# Editing a minibinder against a DUF1667 protein

An arginine on a loop near the C-terminus marks one side of the site on this target, a DUF1667 domain-containing protein from Lentisphaerota. Beside it lie a strand with exposed backbone and a largely nonpolar helix face. All structures and effects on binding here are computed, and none has been tested experimentally.

Target: MKKALVCISCPMGCCLEAEISEQGEFLGLSGNHCARGAAYARQECLSPTRMVTALLPVPGIVTPLSVRTDKPLPKAQIFPCLEYLKTVKPSLPVRIGDIIVPDILNSGVNIIATRNLPSD

Starting binder, 63 residues: SIYMYNNGVVMVLDNDFSNKKLWRKVVRLFKKLEKASGKEYKKLFKKFEKVAKKAIKEYEKEQ

Predicted starting complex, target first:
């Protein structure tokens, strides 16, 4: 199948067309003017990633803990990540930047706190 | 995309929803929730839930 992309690796913004097999193999690319465009297209086609933010319930209090991924999480792992986060019960106190879930689902991505929550 | 469960929320930062006005309202309320505490959180969450459910239903119709 064919996928149209706009390269974000340089200010030129090249319009790219990538071809991908039914098995998800990167077959080819056209429209790129540099190696960075080709690398960008291959990564986006094979391994799309997204930032995730969440509000996790904290046992015993009304105020939730706000968290986010510390870098984009592979898109295929977002739903499993959601299911895992349903089981997480953060302990107080928490400080901004604390790792709430290290290496979630063996993704290399951490879930970190984005607010302070004191123990009282 | 937005996923709500019990008293938790997961939001994926994505711009493919066509109703930009509704999406901006969801994001604005979510940012307020991130900073809210106690009674204020409960009040804002009820408002957020209503708007988010509308956005979820519209998004699903686009798919």

In the starting model, the binder's second strand pairs with target M51, T53 and L55, while its helices and their connecting loop reach V62 to S66 and R115. Each step edits the best binder so far, called the parent sequence.

## A36L and Y41I

What do A36L and Y41I do together? Predicted affinity decreases sharply. In the parent sequence, loop residue A36 hydrogen-bonds through its backbone to target R115, and Y41, on the second helix, rests on target P64. The variant has no reliable placement, so neither edit can be singled out.

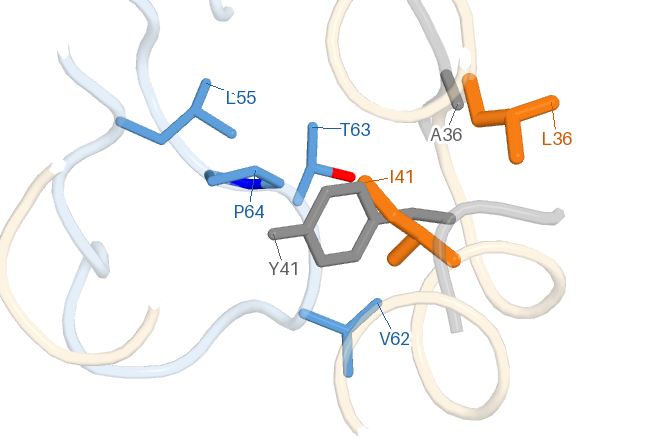
Y41I and A36L near target V62, T63 and P64, with old side chains gray, new ones orange and target residues blue. Each close-up shows one of several predicted models, with close polar atoms joined by dashes; the text goes by what most predictions agree on, which may be fewer bonds.

## V10T and Y41I

What if Y41I comes with V10T instead? This pair also underperforms badly in silico and cannot be docked with confidence. Threonine puts a hydroxyl where the strand's V10 meets nonpolar target A54 and L82, a plausible cost, though Y41I alone might account for both results.

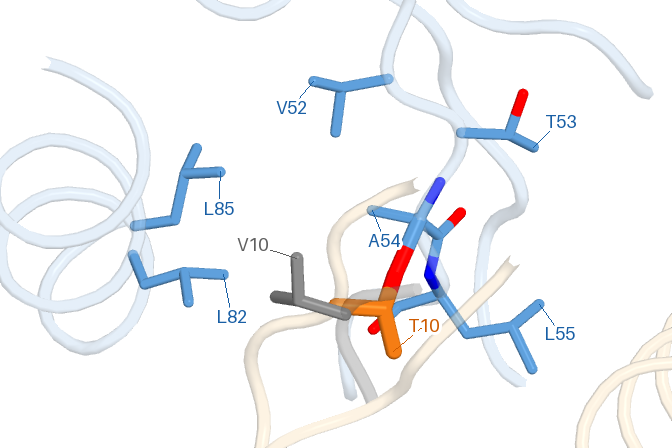
V10T beside target A54, L82 and L85.

## M11Y and E40D

How do M11Y and E40D fare? By the model, binding is far less likely, and the pose is uncertain. M11 pairs with the backbone of target T53 and leans on that residue, while E40 has no lasting contact. A bulky ring may crowd the paired strands, or aspartate may weaken the second helix.

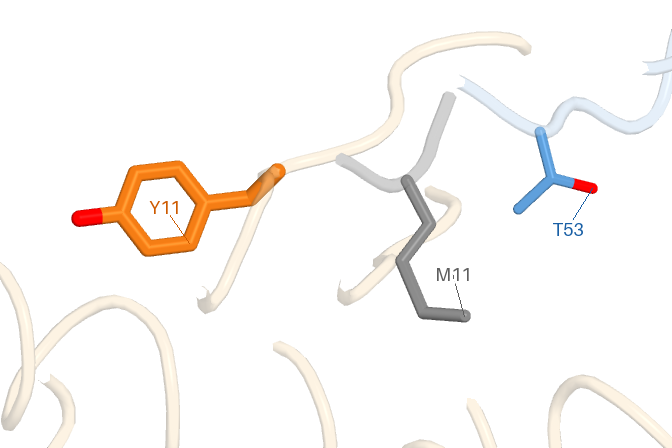
M11Y, overlaid on the parent's pose, beside target T53.

## E34M and K35E

Do E34M and K35E help the first helix? They are expected to hurt. M34 keeps the backbone bond to target R115, but trades a hydrogen bond to T53 for nonpolar contact and leaves S66. Position 35 only grazes R115 with either charge, and binder N7 loses target P57. The lost contacts may explain the decline.

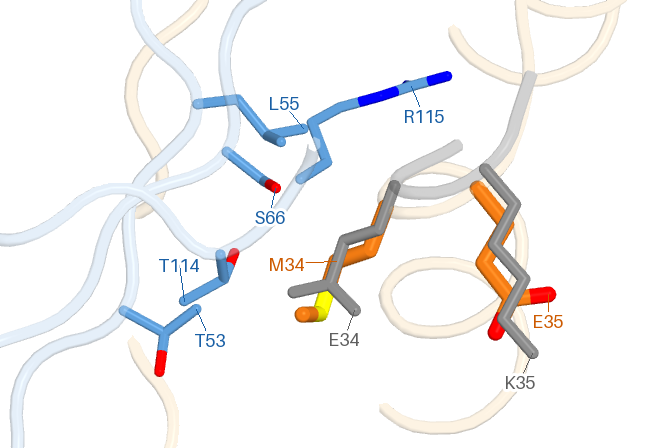
E34M and K35E near target T53, S66 and R115.

## V10L and S37D

What follows from V10L with S37D? Predicted affinity decreases. L10 adds target V52 to its contacts with A54 and L82. In the loop, D37 replaces serine's hydrogen bond to target R115 with a salt bridge, but no longer touches T63. Attractive new contacts need not improve the whole complex.

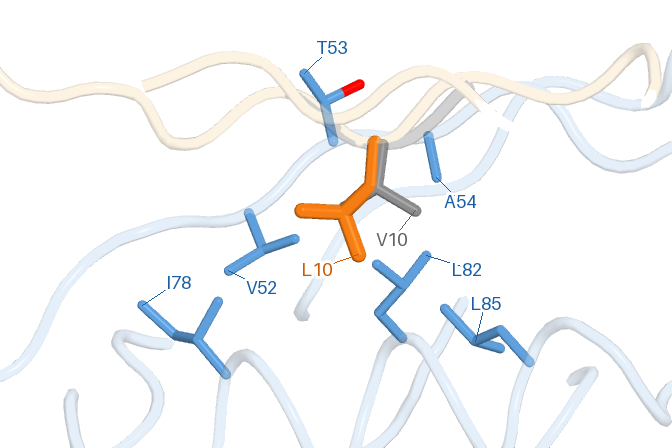
V10L among target V52, A54 and L82.

## M11L and L13P

What about M11L and L13P, on and just past the pairing strand? They are predicted to stabilize the complex greatly, and both are carried forward. L11 keeps the pairing with target T53 and adds backbone hydrogen bonding to it, while binder V12 now reaches target V52. P13, lacking an amide hydrogen, gives up the bond to target M51 and only brushes it and R50. Proline may stiffen the strand's exit, but the credit belongs to the pair.

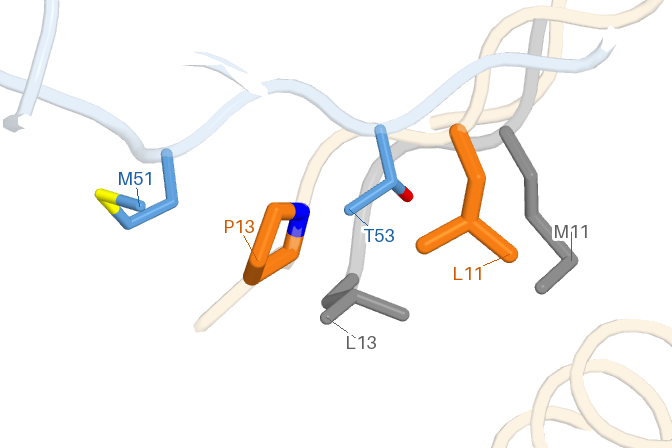
M11L and L13P beside target M51 and T53.

## N15Q and Y41D

How does the new parent sequence take N15Q and Y41D? The variant underperforms by a wide margin in silico. Q15 loses the loop's hydrogen bonding to target Y40 and E44. D41 leaves target P64 for T63 and a salt bridge with R115. The binder shifts, gaining contacts around target S66, T114 and R115 but loosening at T53, L55 and P57, apparently a poor trade.

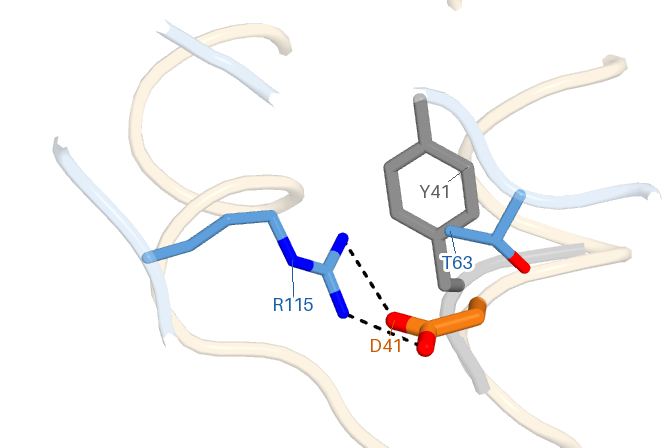
Y41D near target T63 and R115, with the old binder overlaid on the new pose.

## V9I and V12R

Can the strand accept V9I and V12R? They are predicted to destabilize the complex severely, leaving no dependable pose. V9 pairs with target L55, and V12 nestles against target R50, V52 and I78. Arginine would bring positive charge to a mostly nonpolar spot beside another arginine, although V9I may contribute too.

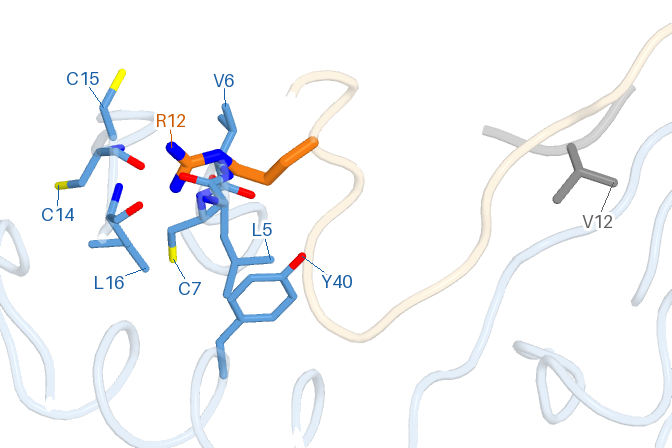
V12R, overlaid on the parent's pose, near target C7, C14 and Y40.

## Y3F and V12I

What happens with Y3F and V12I? Predicted affinity drops steeply. On the first strand, F3 retains target L82 and adds F79, while I12 keeps valine's partners. Elsewhere, binder V9 stops packing against target L55, and L11 and S37 lose hydrogen bonding to target T53 and R115, though the strands stay paired. Small changes in shape may unsettle the wider fit.

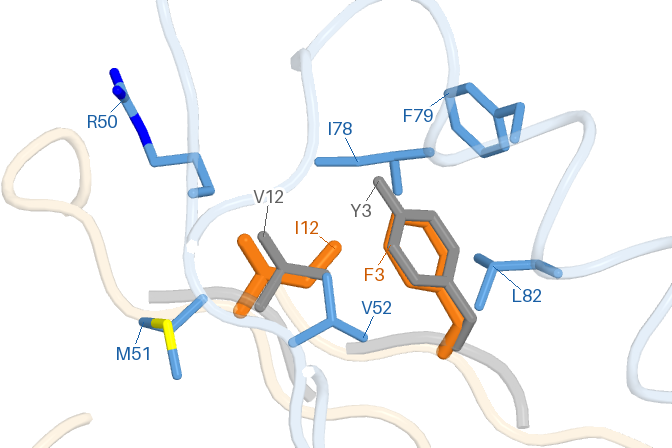
V12I and Y3F near target V52, I78, F79 and L82.

## V9T and L11I

Do V9T and L11I suit the strand? They are expected to hurt badly, and the model settles on no clear pose. Both positions pair with the target's backbone, at L55 and T53. Threonine adds polarity beside L55 and isoleucine branches close to the backbone, and either could disturb the fit.

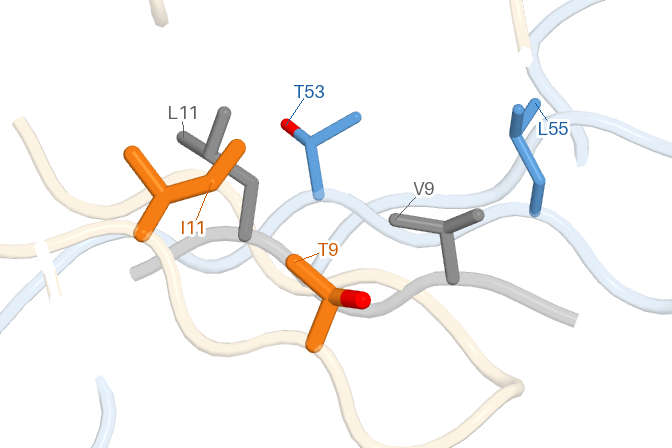
L11I and V9T opposite target T53 and L55.

## V9A and F30H

What comes of V9A with F30H? The binder is much less likely to bind, by the model, and its position is unresolved. In the parent sequence, V9 packs against target L55, and F30 reaches from the first helix over target T53, A54 and L55. Smaller alanine and more polar histidine probably thin this nonpolar cover.

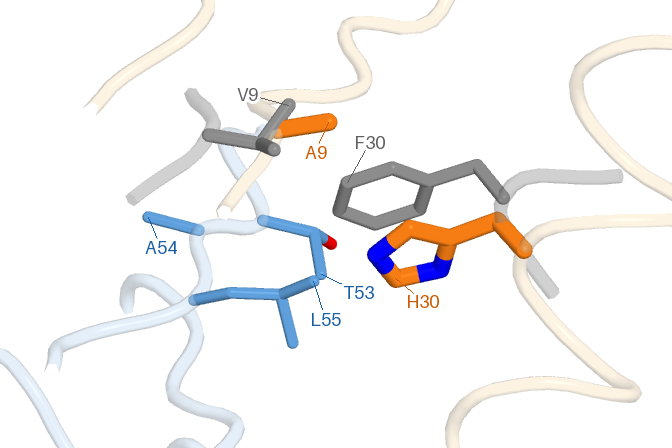
F30H and V9A beside target T53, A54 and L55.

## I2V and N7G

Where do I2V and N7G lead? The variant outperforms the parent sequence in silico, and both edits are kept. Position 2 has no persistent target contact either way. N7 lies against target P57, whereas G7 only skims it and L55. The contacts do not explain the gain, though glycine may ease the turn between the binder's strands.

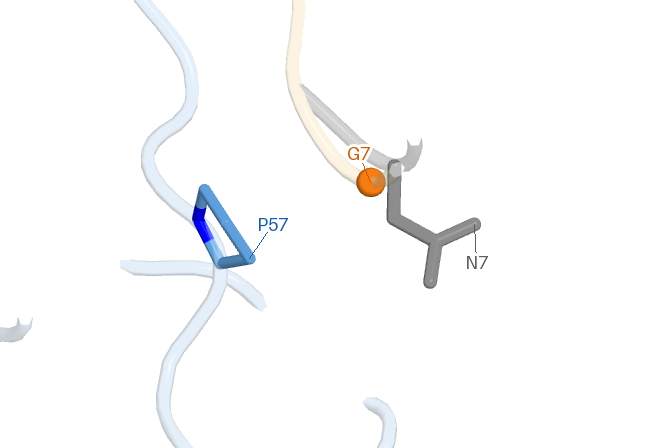
N7G beside target P57.

## G7I and V10F

What is the effect of G7I and V10F? They are predicted to destabilize the complex strongly, and no credible pose emerges. Isoleucine may strain the turn near target P57, and phenylalanine may be too large for valine's place against target A54 and L82.

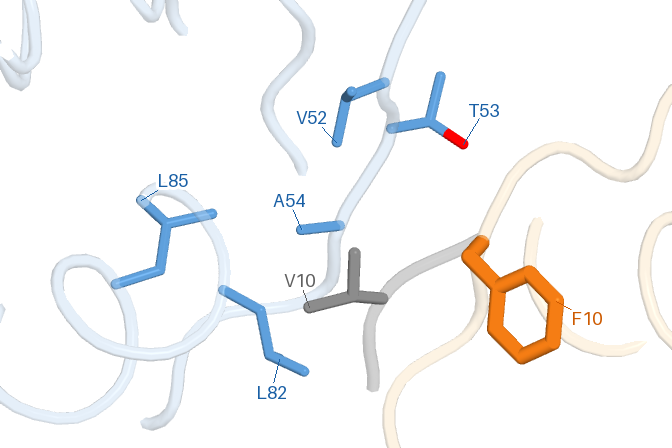
V10F, overlaid on the parent's pose, near target A54, L82 and L85.

## L11M and A36S

What if L11M restores methionine alongside A36S? Predicted affinity decreases greatly. M11 still pairs with target T53 but loses leucine's added backbone bonding. S36 loses the bond to target R115 and merely grazes it and T63. Binder Y5 gains target L82, which seems not to compensate. The result fits a preference for L11 without isolating it.

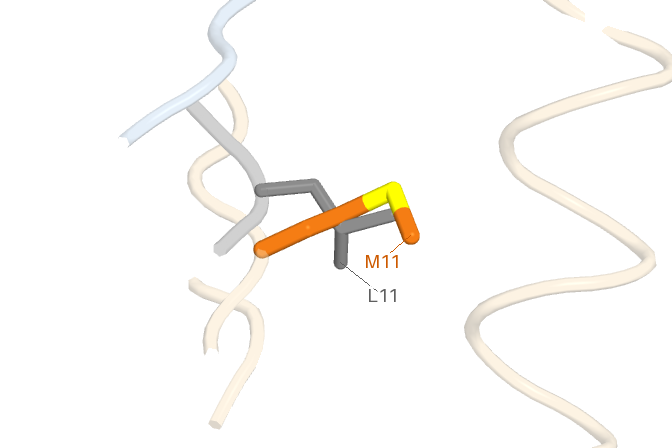
L11M, with the old binder overlaid on the new pose and no target residue close enough to draw.

## D14N and Y41K

How does the model judge D14N with Y41K? Binding becomes far less likely, with no trustworthy pose. Loop residue D14 only brushes target R50, whereas Y41 lies on target P64. Lysine gives up the ring that suits proline and adds positive charge near target R115, though losing aspartate's charge could also matter.

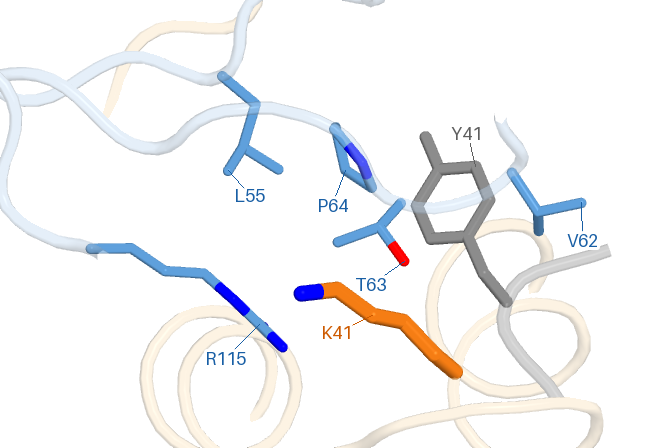
Y41K near target P64 and R115.

## F30S and S37D

What do F30S and S37D bring? They are expected to hurt greatly, and the binder finds no definite placement. F30S removes the ring covering target T53 to L55, while S37D alters a hydrogen-bond partner of target R115. An earlier variant with S37D still docked, which casts suspicion on F30S, although the parent sequence differed.

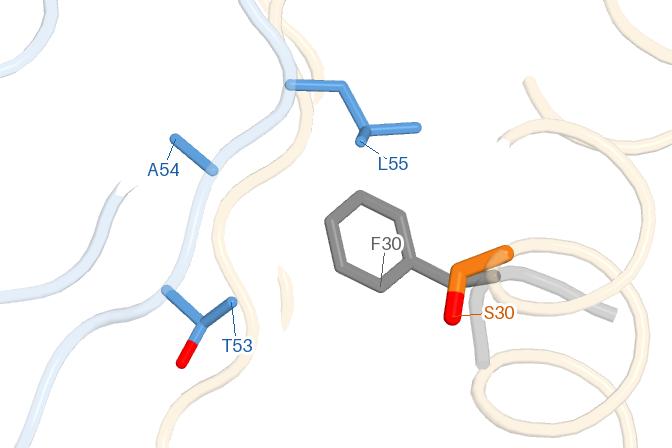
F30S beside target T53, A54 and L55.

## What does this target want from a binder?

The best design carries I2V, N7G, M11L and L13P. It far outperforms the start in silico, with a confidently modeled interface.

Final binder: SVYMYNGGVVLVPDNDFSNKKLWRKVVRLFKKLEKASGKEYKKLFKKFEKVAKKAIKEYEKEQ

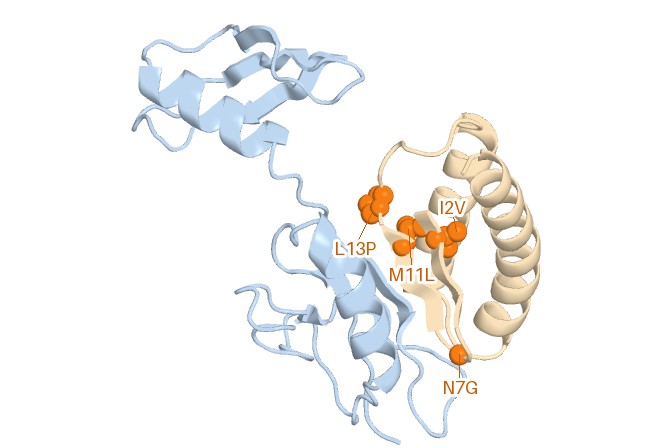
The final complex, with the target pale blue, the binder pale orange and side chains that differ from the start as orange spheres.

The predictions favor a strand that pairs with target T53 and L55 through binder L11 and V9, with compact valines at 10 and 12 facing target V52, A54, I78 and L82. They favor glycine in the preceding turn and proline at the exit, though every edit was tested with a partner.

Around that strand, the favored design uses aromatic rings: Y3 on target F79 and L82, Y5 on P57 and K86, F30 over T53 to L55, and Y41 on P64. Binder L33 and K42 add packing on target L55 and V62. Binder E34, A36 and S37 hydrogen-bond to target R115, and G38 to T63, largely through backbone, which suggests keeping that loop's residues small.

The models argue against bulkier or polar replacements for the strand's valines, against removing the rings at 30 and 41, and against giving up existing contacts for a salt bridge with target R115.